Researcher: What is the target?

Modeller: A protein containing a FliG C-terminal domain, from an unclassified Rhodospirillales bacterium.

Researcher: The binder is a 68-residue minibinder. Here are both sequences.

Target: MDVSVNKTGQNTYVVALGEKRAVLNDKDMKKLLRQVVETLLPDVIKLAPRPEDLPFRLKHANIVGVQTFLKSVDHAELVVFLKATEKDGPLQKKMQGAMDPASRKAMTEDLAQLAKAEQPPAMVERAFKNLTLKLNELEASGVIAYDT

Starting design: SEEIIEIIRERLFLLRLRARKLIKRNEAAGGEEDEAYEDELLKILIIIMILEAILEELEEEAEEEEQQ

In silico complex, binder last:
């Protein structure tokens, strides 16, 4: 079906859908566009942080907030997350740099052990989910803030 | 192409973050309708929609290459 939109006056637009036509003003056009976006991308309106965004959130977060996050989370899940994201050099550098020396040593040893084992996808998903829930708590309390 | 996909994913994250901040600011101000707020939010949502469509296309191409 052919679709077109043409401005035909100062506050007048013609939307054509095949042979059917509608005449809209500026407000009507904005309402239409908002409805199209909400219909095509229903999840975009919720704008909730997604587990797959976790690396980006941590890389853009304030360093003191990241230090608090690292002390607040389950160590085993953190090891799973860091192994799953091992190719992300900037993330690895920031996370390990935010750890105290003892925690960094423990993490390095645990990551070396995982190099010999496969991690089930469900375990990785759970780690991302649980770490995301903790990060959400810290963001809500103001401990985590992002660069703007 | 994986590098481009990651760049788009990061841009989407930043846009969603901006949208959430804008919504929170409007709620703190009483949630009253404000034309400037509505226009800015609409622009961000449109860009998110476009980038998600581009990302979906790129991810499909990457999957097809992987299956060859």
């Amino acid at each position: 079906m052919d679709v077109s939109v043409n401005k035909t006056g100062q506050n007048t637009y013609v939307v054509a859908l095949g042979e059917k036509r509608a005449v809209l003003n500026d407000k009507d056009m904005k309402k239409l566009l908002r409805q199209v976006v909400e219909t095509l991308l229903p999840d975009v309106i919720k704008l909730a942080p997604r587990p797959e965004d976790l690396p980006f959130r941590l890389k853009h977060a304030n360093i003191v907030g990241v230090q608090t996050f690292l002390k607040s989370v389950d160590h085993a899940e953190l090891v799973v997350f860091l192994k799953a994201t091992e190719k992300d050099g900037p993330l690895q550098k920031k996370m390990q740099g935010a750890m105290d020396p003892a925690s960094r040593k423990a993490m390095t040893e645990d990551l070396a052990q995982l190099a010999k084992a496969e991690q089930p996808p469900a375990m990785v998903e759970r780690a991302f989910k649980n770490l995301t829930l903790k990060l959400n708590e810290l963001e809500a309390s103001g401990v985590i803030a992002y660069d703007t | 192409s994986e590098e481009i996909i990651e760049i788009i994913r990061e841009r989407l994250f930043l846009l969603r973050l901006r949208a959430r901040k804008l919504i929170k600011r409007n709620e703190a101000a009483g949630g009253e309708e404000d034309e400037a707020y509505e226009d800015e939010l609409l622009k961000i949502l449109i860009i998110i929609m476009i980038l998600e469509a581009i990302l979906e296309e790129l991810e499909e191409e990457a999957e097809e290459e992987e299956q060859q």

Where does it sit?

Modeller: Binder helix 1 lies against target F56, H60, Y146 and the loop around L47. Helix 2 covers a largely hydrophobic stretch from target K30 to I45. All structures and outcomes here come from computation, not measurement. Each trial is compared with the parent, the best design so far.

Researcher: Does A19Q improve the fit?

Modeller: No, predicted binding is much worse. Binder A19 in helix 1 rests against target L47, and with glutamine no reliable complex emerges. The spot probably lacks room for a longer, polar side chain.

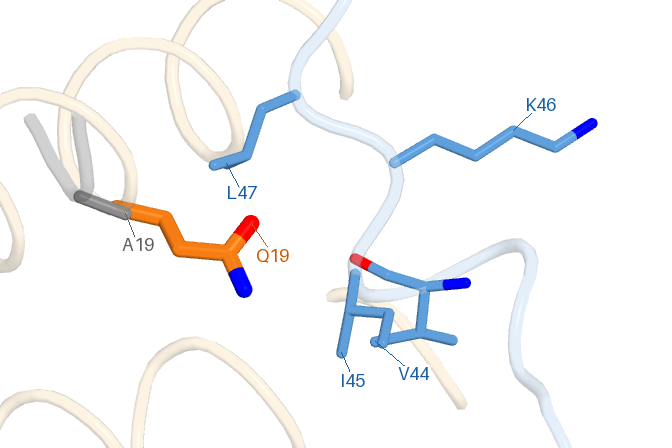
A19Q near target V44, I45, K46 and L47, with the old side chain gray, the new one orange and target residues blue. Throughout, dashed lines are the polar contacts of just the one model drawn; the text goes by what most predictions agree on, which may be fewer bonds.

Researcher: How would you classify D39W?

Modeller: Neutral for predicted affinity, so the parent stays. In helix 2, a salt bridge to target K30 gives way to tryptophan packing against that lysine, perhaps an even trade. Binder R20 also loses its hydrogen bond to the target L47 backbone.

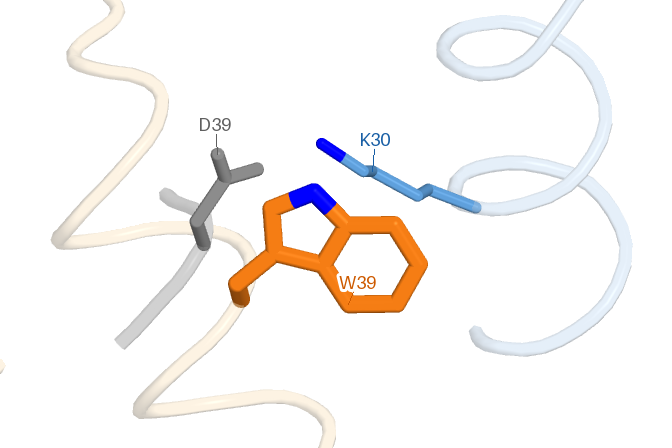
D39W beside target K30.

Researcher: True or false: E6Q would outperform the parent.

Modeller: False, they are predicted to tie. Either side chain only grazes target F56 from helix 1, so the charge seems to matter little. Elsewhere, binder L45 picks up target V37 while binder A19 slips off target L47.

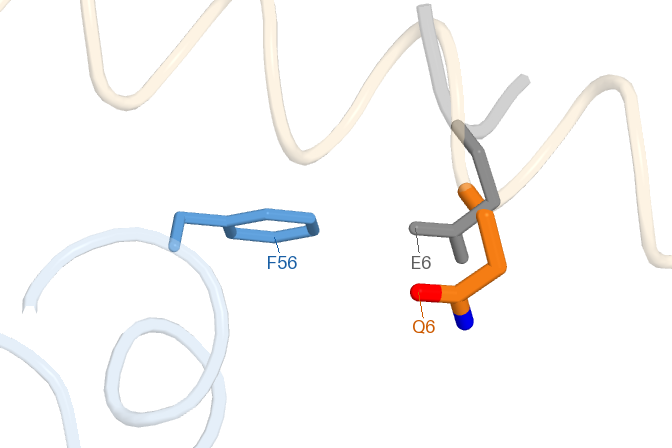
E6Q beside target F56.

Researcher: Does E10W/R20L/L42D weaken or strengthen the grip?

Modeller: It weakens the predicted grip, leaving no dependable pose. In the parent, binder E10 hydrogen-bonds to target H60, binder R20 to the target L47 backbone, and binder L42 nestles against target K30, L33 and R34. Removing those bonds or putting a charge in a greasy contact could each hurt, but the blame cannot be divided.

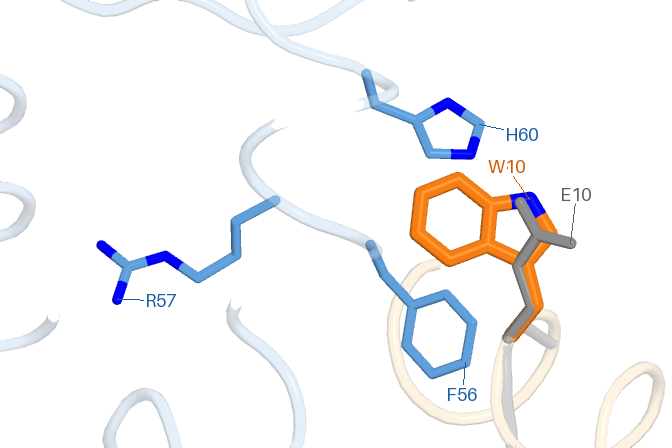
E10W near target F56, R57 and H60, with the variant laid onto the parent's pose.

Researcher: Is F13W a stronger or weaker binder?

Modeller: Stronger, by prediction, and it becomes the parent. Binder F13 in helix 1 contacts target D53, F56, R57 and H60. Tryptophan keeps them all and reaches target Y146, suggesting that its larger ring fills the pocket better.

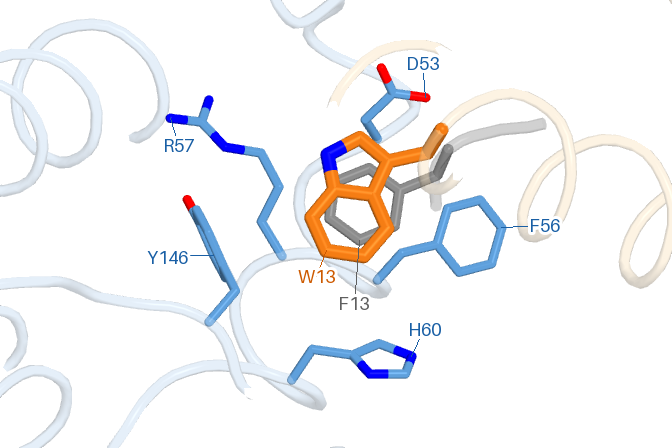
F13W among target D53, F56, R57, H60 and Y146.

Researcher: Should W13T bind worse than this parent?

Modeller: Yes, far worse in the prediction, with no trustworthy placement. Threonine is presumably too small to span from target F56 to Y146 as tryptophan does.

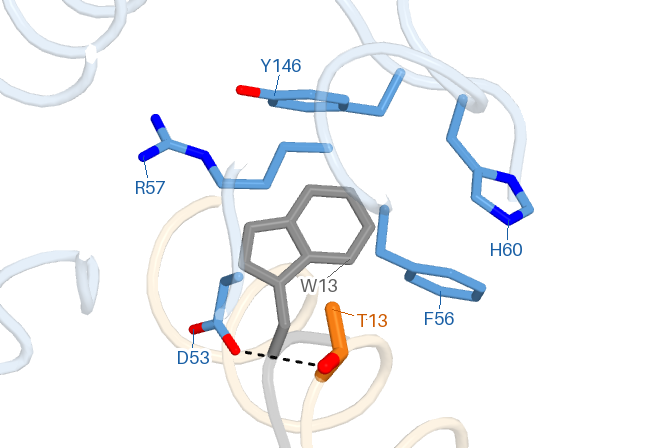
W13T among target D53, F56, R57, H60 and Y146.

Researcher: Does binder E52Y make a better interface?

Modeller: No, predicted binding is unchanged. This helix 2 position swaps a salt bridge with target R50 for packing against target V44, and the two may roughly cancel.

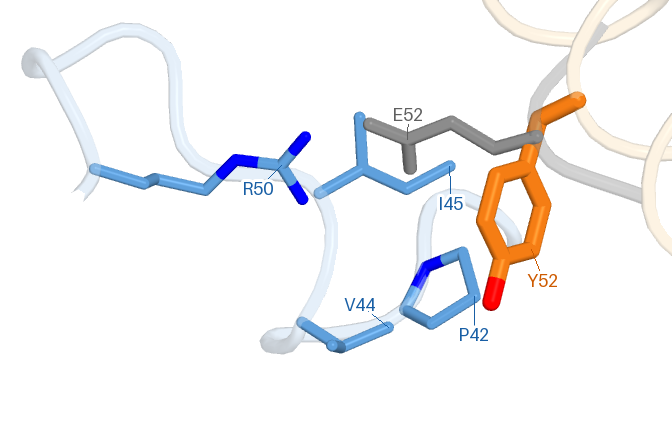
E52Y near target P42, V44, I45 and R50.

Researcher: Is L14P enhancing, neutral or detrimental?

Modeller: Detrimental to predicted affinity. Proline touches target T148 just as leucine does, and binder W13 gains that contact too, but binder E10 loses its hydrogen bond to target H60. Proline cannot donate a backbone hydrogen bond and likely distorts helix 1.

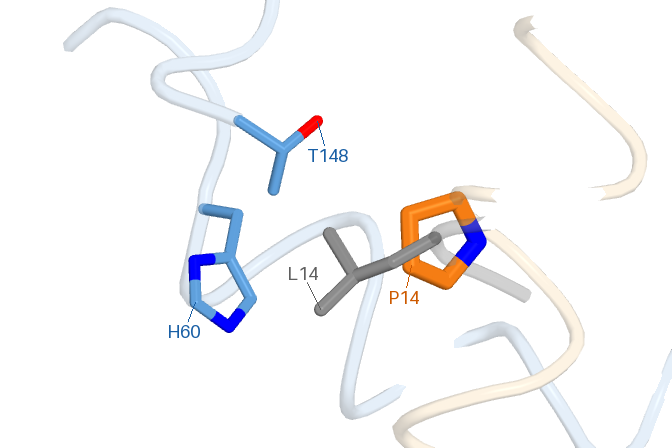
L14P near target H60 and T148.

Researcher: True or false: L17F would beat the parent.

Modeller: False, a tie is expected. Both side chains reach from helix 1 to target Y146 and T148, so the ring finds no new partner, although binder W13 now meets target T148.

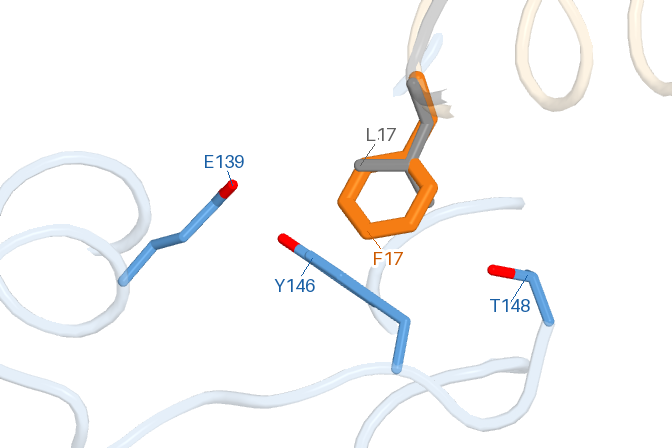
L17F near target E139, Y146 and T148.

Researcher: Does E10D loosen or tighten the hold?

Modeller: It greatly loosens the predicted hold, and no credible pose remains. Binder E10 lies against target F56 and hydrogen-bonds to H60. Aspartate keeps the charge but is one carbon shorter, so reach probably matters.

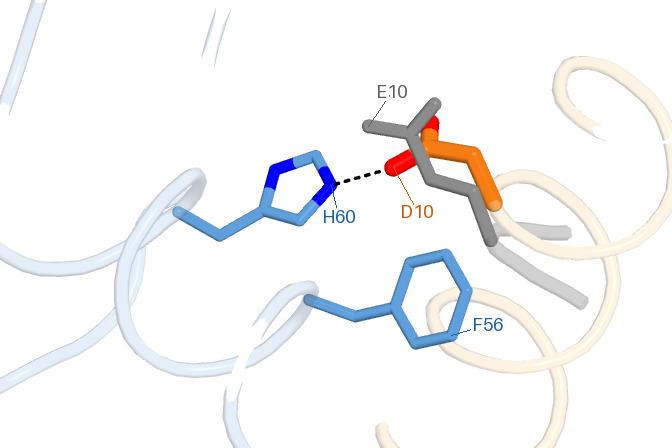
E10D near target F56 and H60.

Researcher: Is binder L41M stronger or weaker?

Modeller: Neither, it is modelled as about on par. Leucine in helix 2 leans on target R34, whereas methionine only brushes it. A salt bridge appears between binder E33 and target K31, without net benefit.

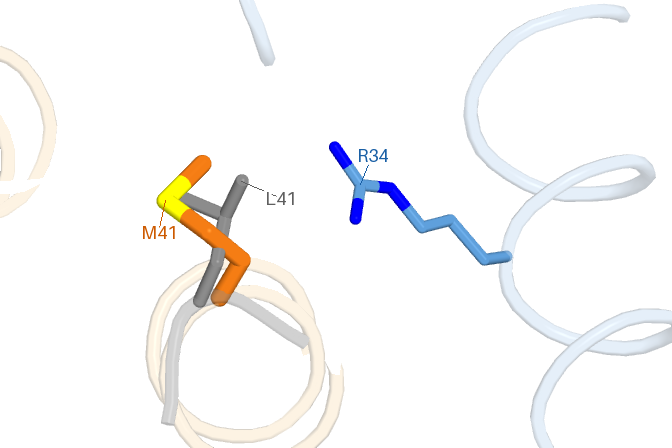
L41M beside target R34.

Researcher: Should W13Q bind worse than the parent?

Modeller: Yes, it is expected to be much worse, with no reliable complex. Glutamine is longer than threonine but likewise lacks a ring, which suggests that the pocket between target F56, H60 and Y146 needs a broad aromatic surface.

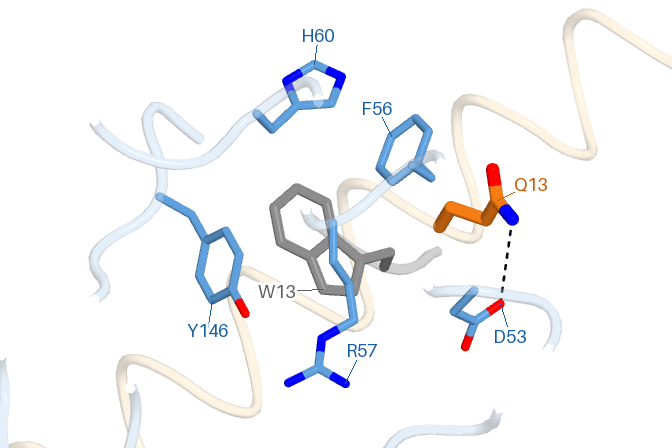
W13Q among target D53, F56, R57, H60 and Y146.

Researcher: Does R16I improve complementarity?

Modeller: No, predicted binding falls sharply and the pose becomes uncertain. Binder R16 in helix 1 sits near the like charge of target R50, but also lies along target L47 and forms a salt bridge with D53. Short, branched isoleucine removes the repulsion, yet probably cannot replace arginine's reach and polar tip.

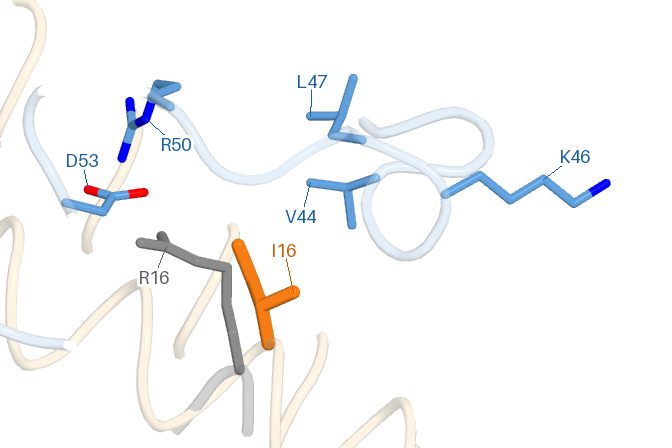
R16I near target L47, R50 and D53.

Researcher: How does L45F classify?

Modeller: Strongly enhancing in the prediction, and it is the new parent. Binder L45 in helix 2 only skims target R34, V37 and V44. Phenylalanine settles against target V44, I45 and L47, apparently filling a hydrophobic hollow that leucine leaves partly empty. Binder E33 also gains salt bridges to target K27 and K31.

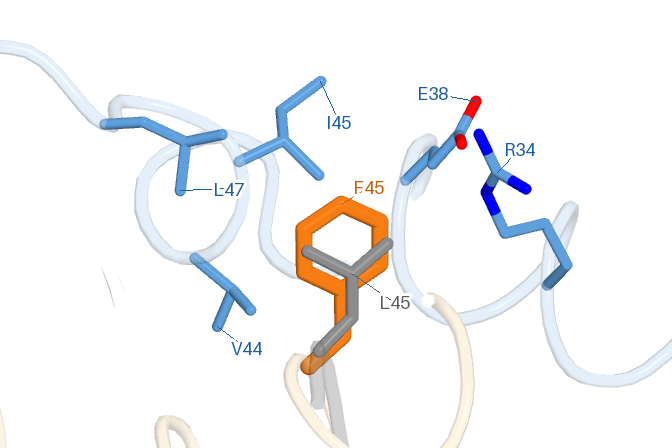
L45F among target R34, V44, I45 and L47.

Researcher: True or false: E6Y/M49A/E52M would outperform that parent.

Modeller: True, it is predicted to bind better, and all three substitutions carry forward. Where glutamate hardly meets target F56, binder Y6 lies against target P55, F56 and D88, hydrogen-bonding to D88. Binder A49 gives up most of methionine's contact with target L41 and V44. Binder M52 trades the target R50 salt bridge for packing on target D43 and V44. Binder E10 also gains a salt bridge to target K59, while binder R20 and E33 each lose one. No single substitution can take the credit.

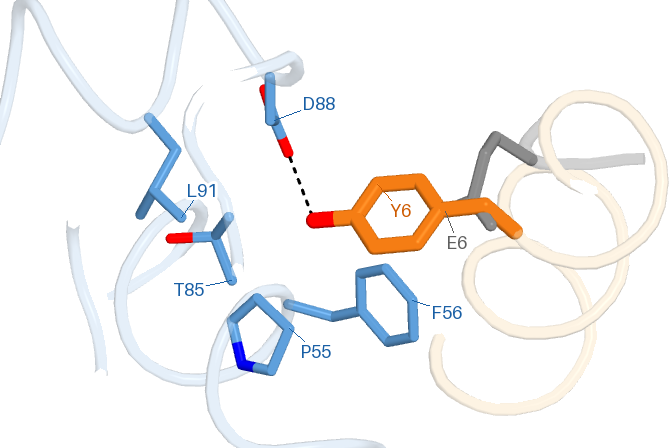
E6Y near target P55, F56 and D88.

Researcher: Does R16Y weaken or strengthen the grip?

Modeller: It weakens it, in the model. Tyrosine keeps the target L47 contact and avoids the like charge of target R50. However, despite some new contacts nearby, binder W13 loses target H60 and binder R20 lets go of target L47. As with isoleucine, a stiffer, uncharged side chain seems a poor stand-in for arginine.

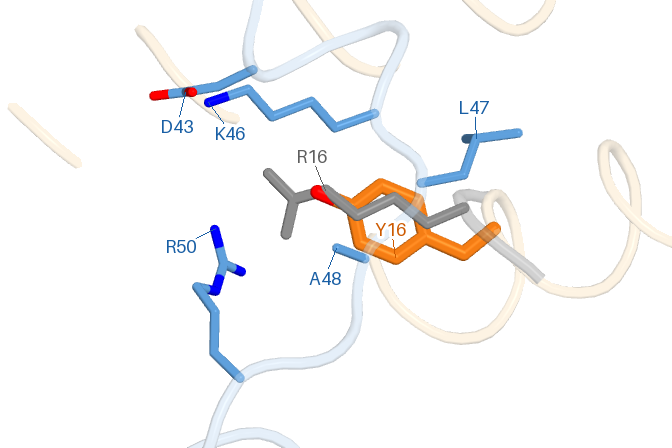
R16Y near target K46, L47 and R50.

Researcher: Is K21E stronger or weaker?

Modeller: Neither, predicted binding is about level. Binder K21 in helix 1 hydrogen-bonds to the target Y146 backbone, while glutamate rests against target T148 instead. That bond appears dispensable.

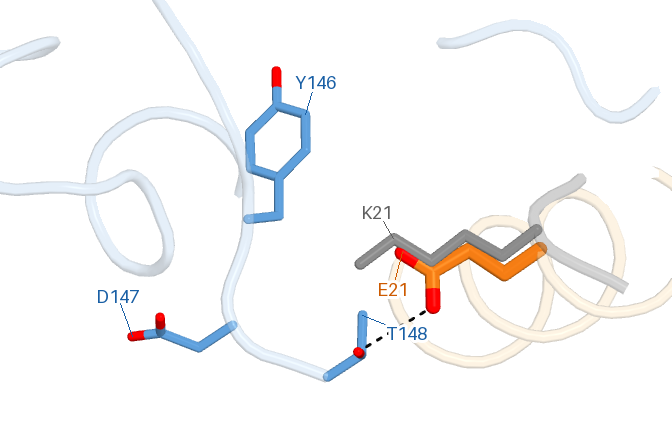
K21E near target Y146, D147 and T148.

Researcher: Should E10K/R20L/K21R bind worse than the parent?

Modeller: Yes, far worse by prediction. Binder K10 still hydrogen-bonds to target H60 but loses the salt bridge to target K59, whose charge it now shares. Binder L20 loses the target L47 backbone bond and the P49 contact. Binder R21 bonds to target T148 instead of Y146, and binder Y6 leaves target P55 and D88. The charge reversal is a plausible cause, but it is not isolated.

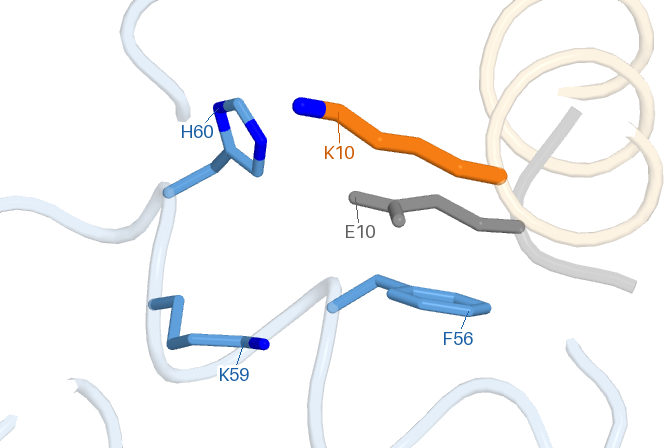
E10K near target F56, K59 and H60.

Researcher: Which design is best overall?

Modeller: The one carrying E6Y/F13W/L45F/M49A/E52M. It is predicted to bind far better than the starting design, with a confidently modelled interface.

Final design: SEEIIYIIRERLWLLRLRARKLIKRNEAAGGEEDEAYEDELLKIFIIIAILMAILEELEEEAEEEEQQ

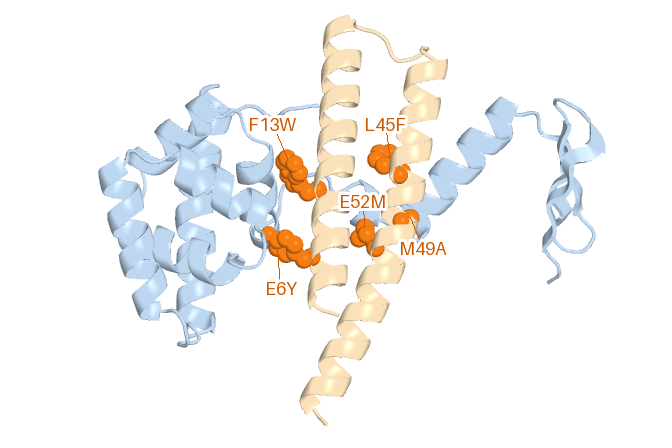
The final complex, with the target pale blue, the binder pale orange and side chains that differ from the start as orange spheres.

Researcher: What does this target want from a binder?

Modeller: The predictions favor two aromatic anchors: tryptophan at binder position 13, between target F56, H60 and Y146, and phenylalanine at 45, against target V44, I45 and L47. Around them, they favor a full-length glutamate at binder 10 for target K59 and H60, arginine at 16, and a small residue at 19. Binder Y6, A49 and M52 are supported only as a set, and binder R20 and L42 seem worth keeping, though neither is changed alone. Binder positions 17, 21, 39 and 41 tolerate the substitutions tried. The predictions argue against small or polar replacements at 13, shortening 10, isoleucine or tyrosine at 16, glutamine at 19, and proline within helix 1.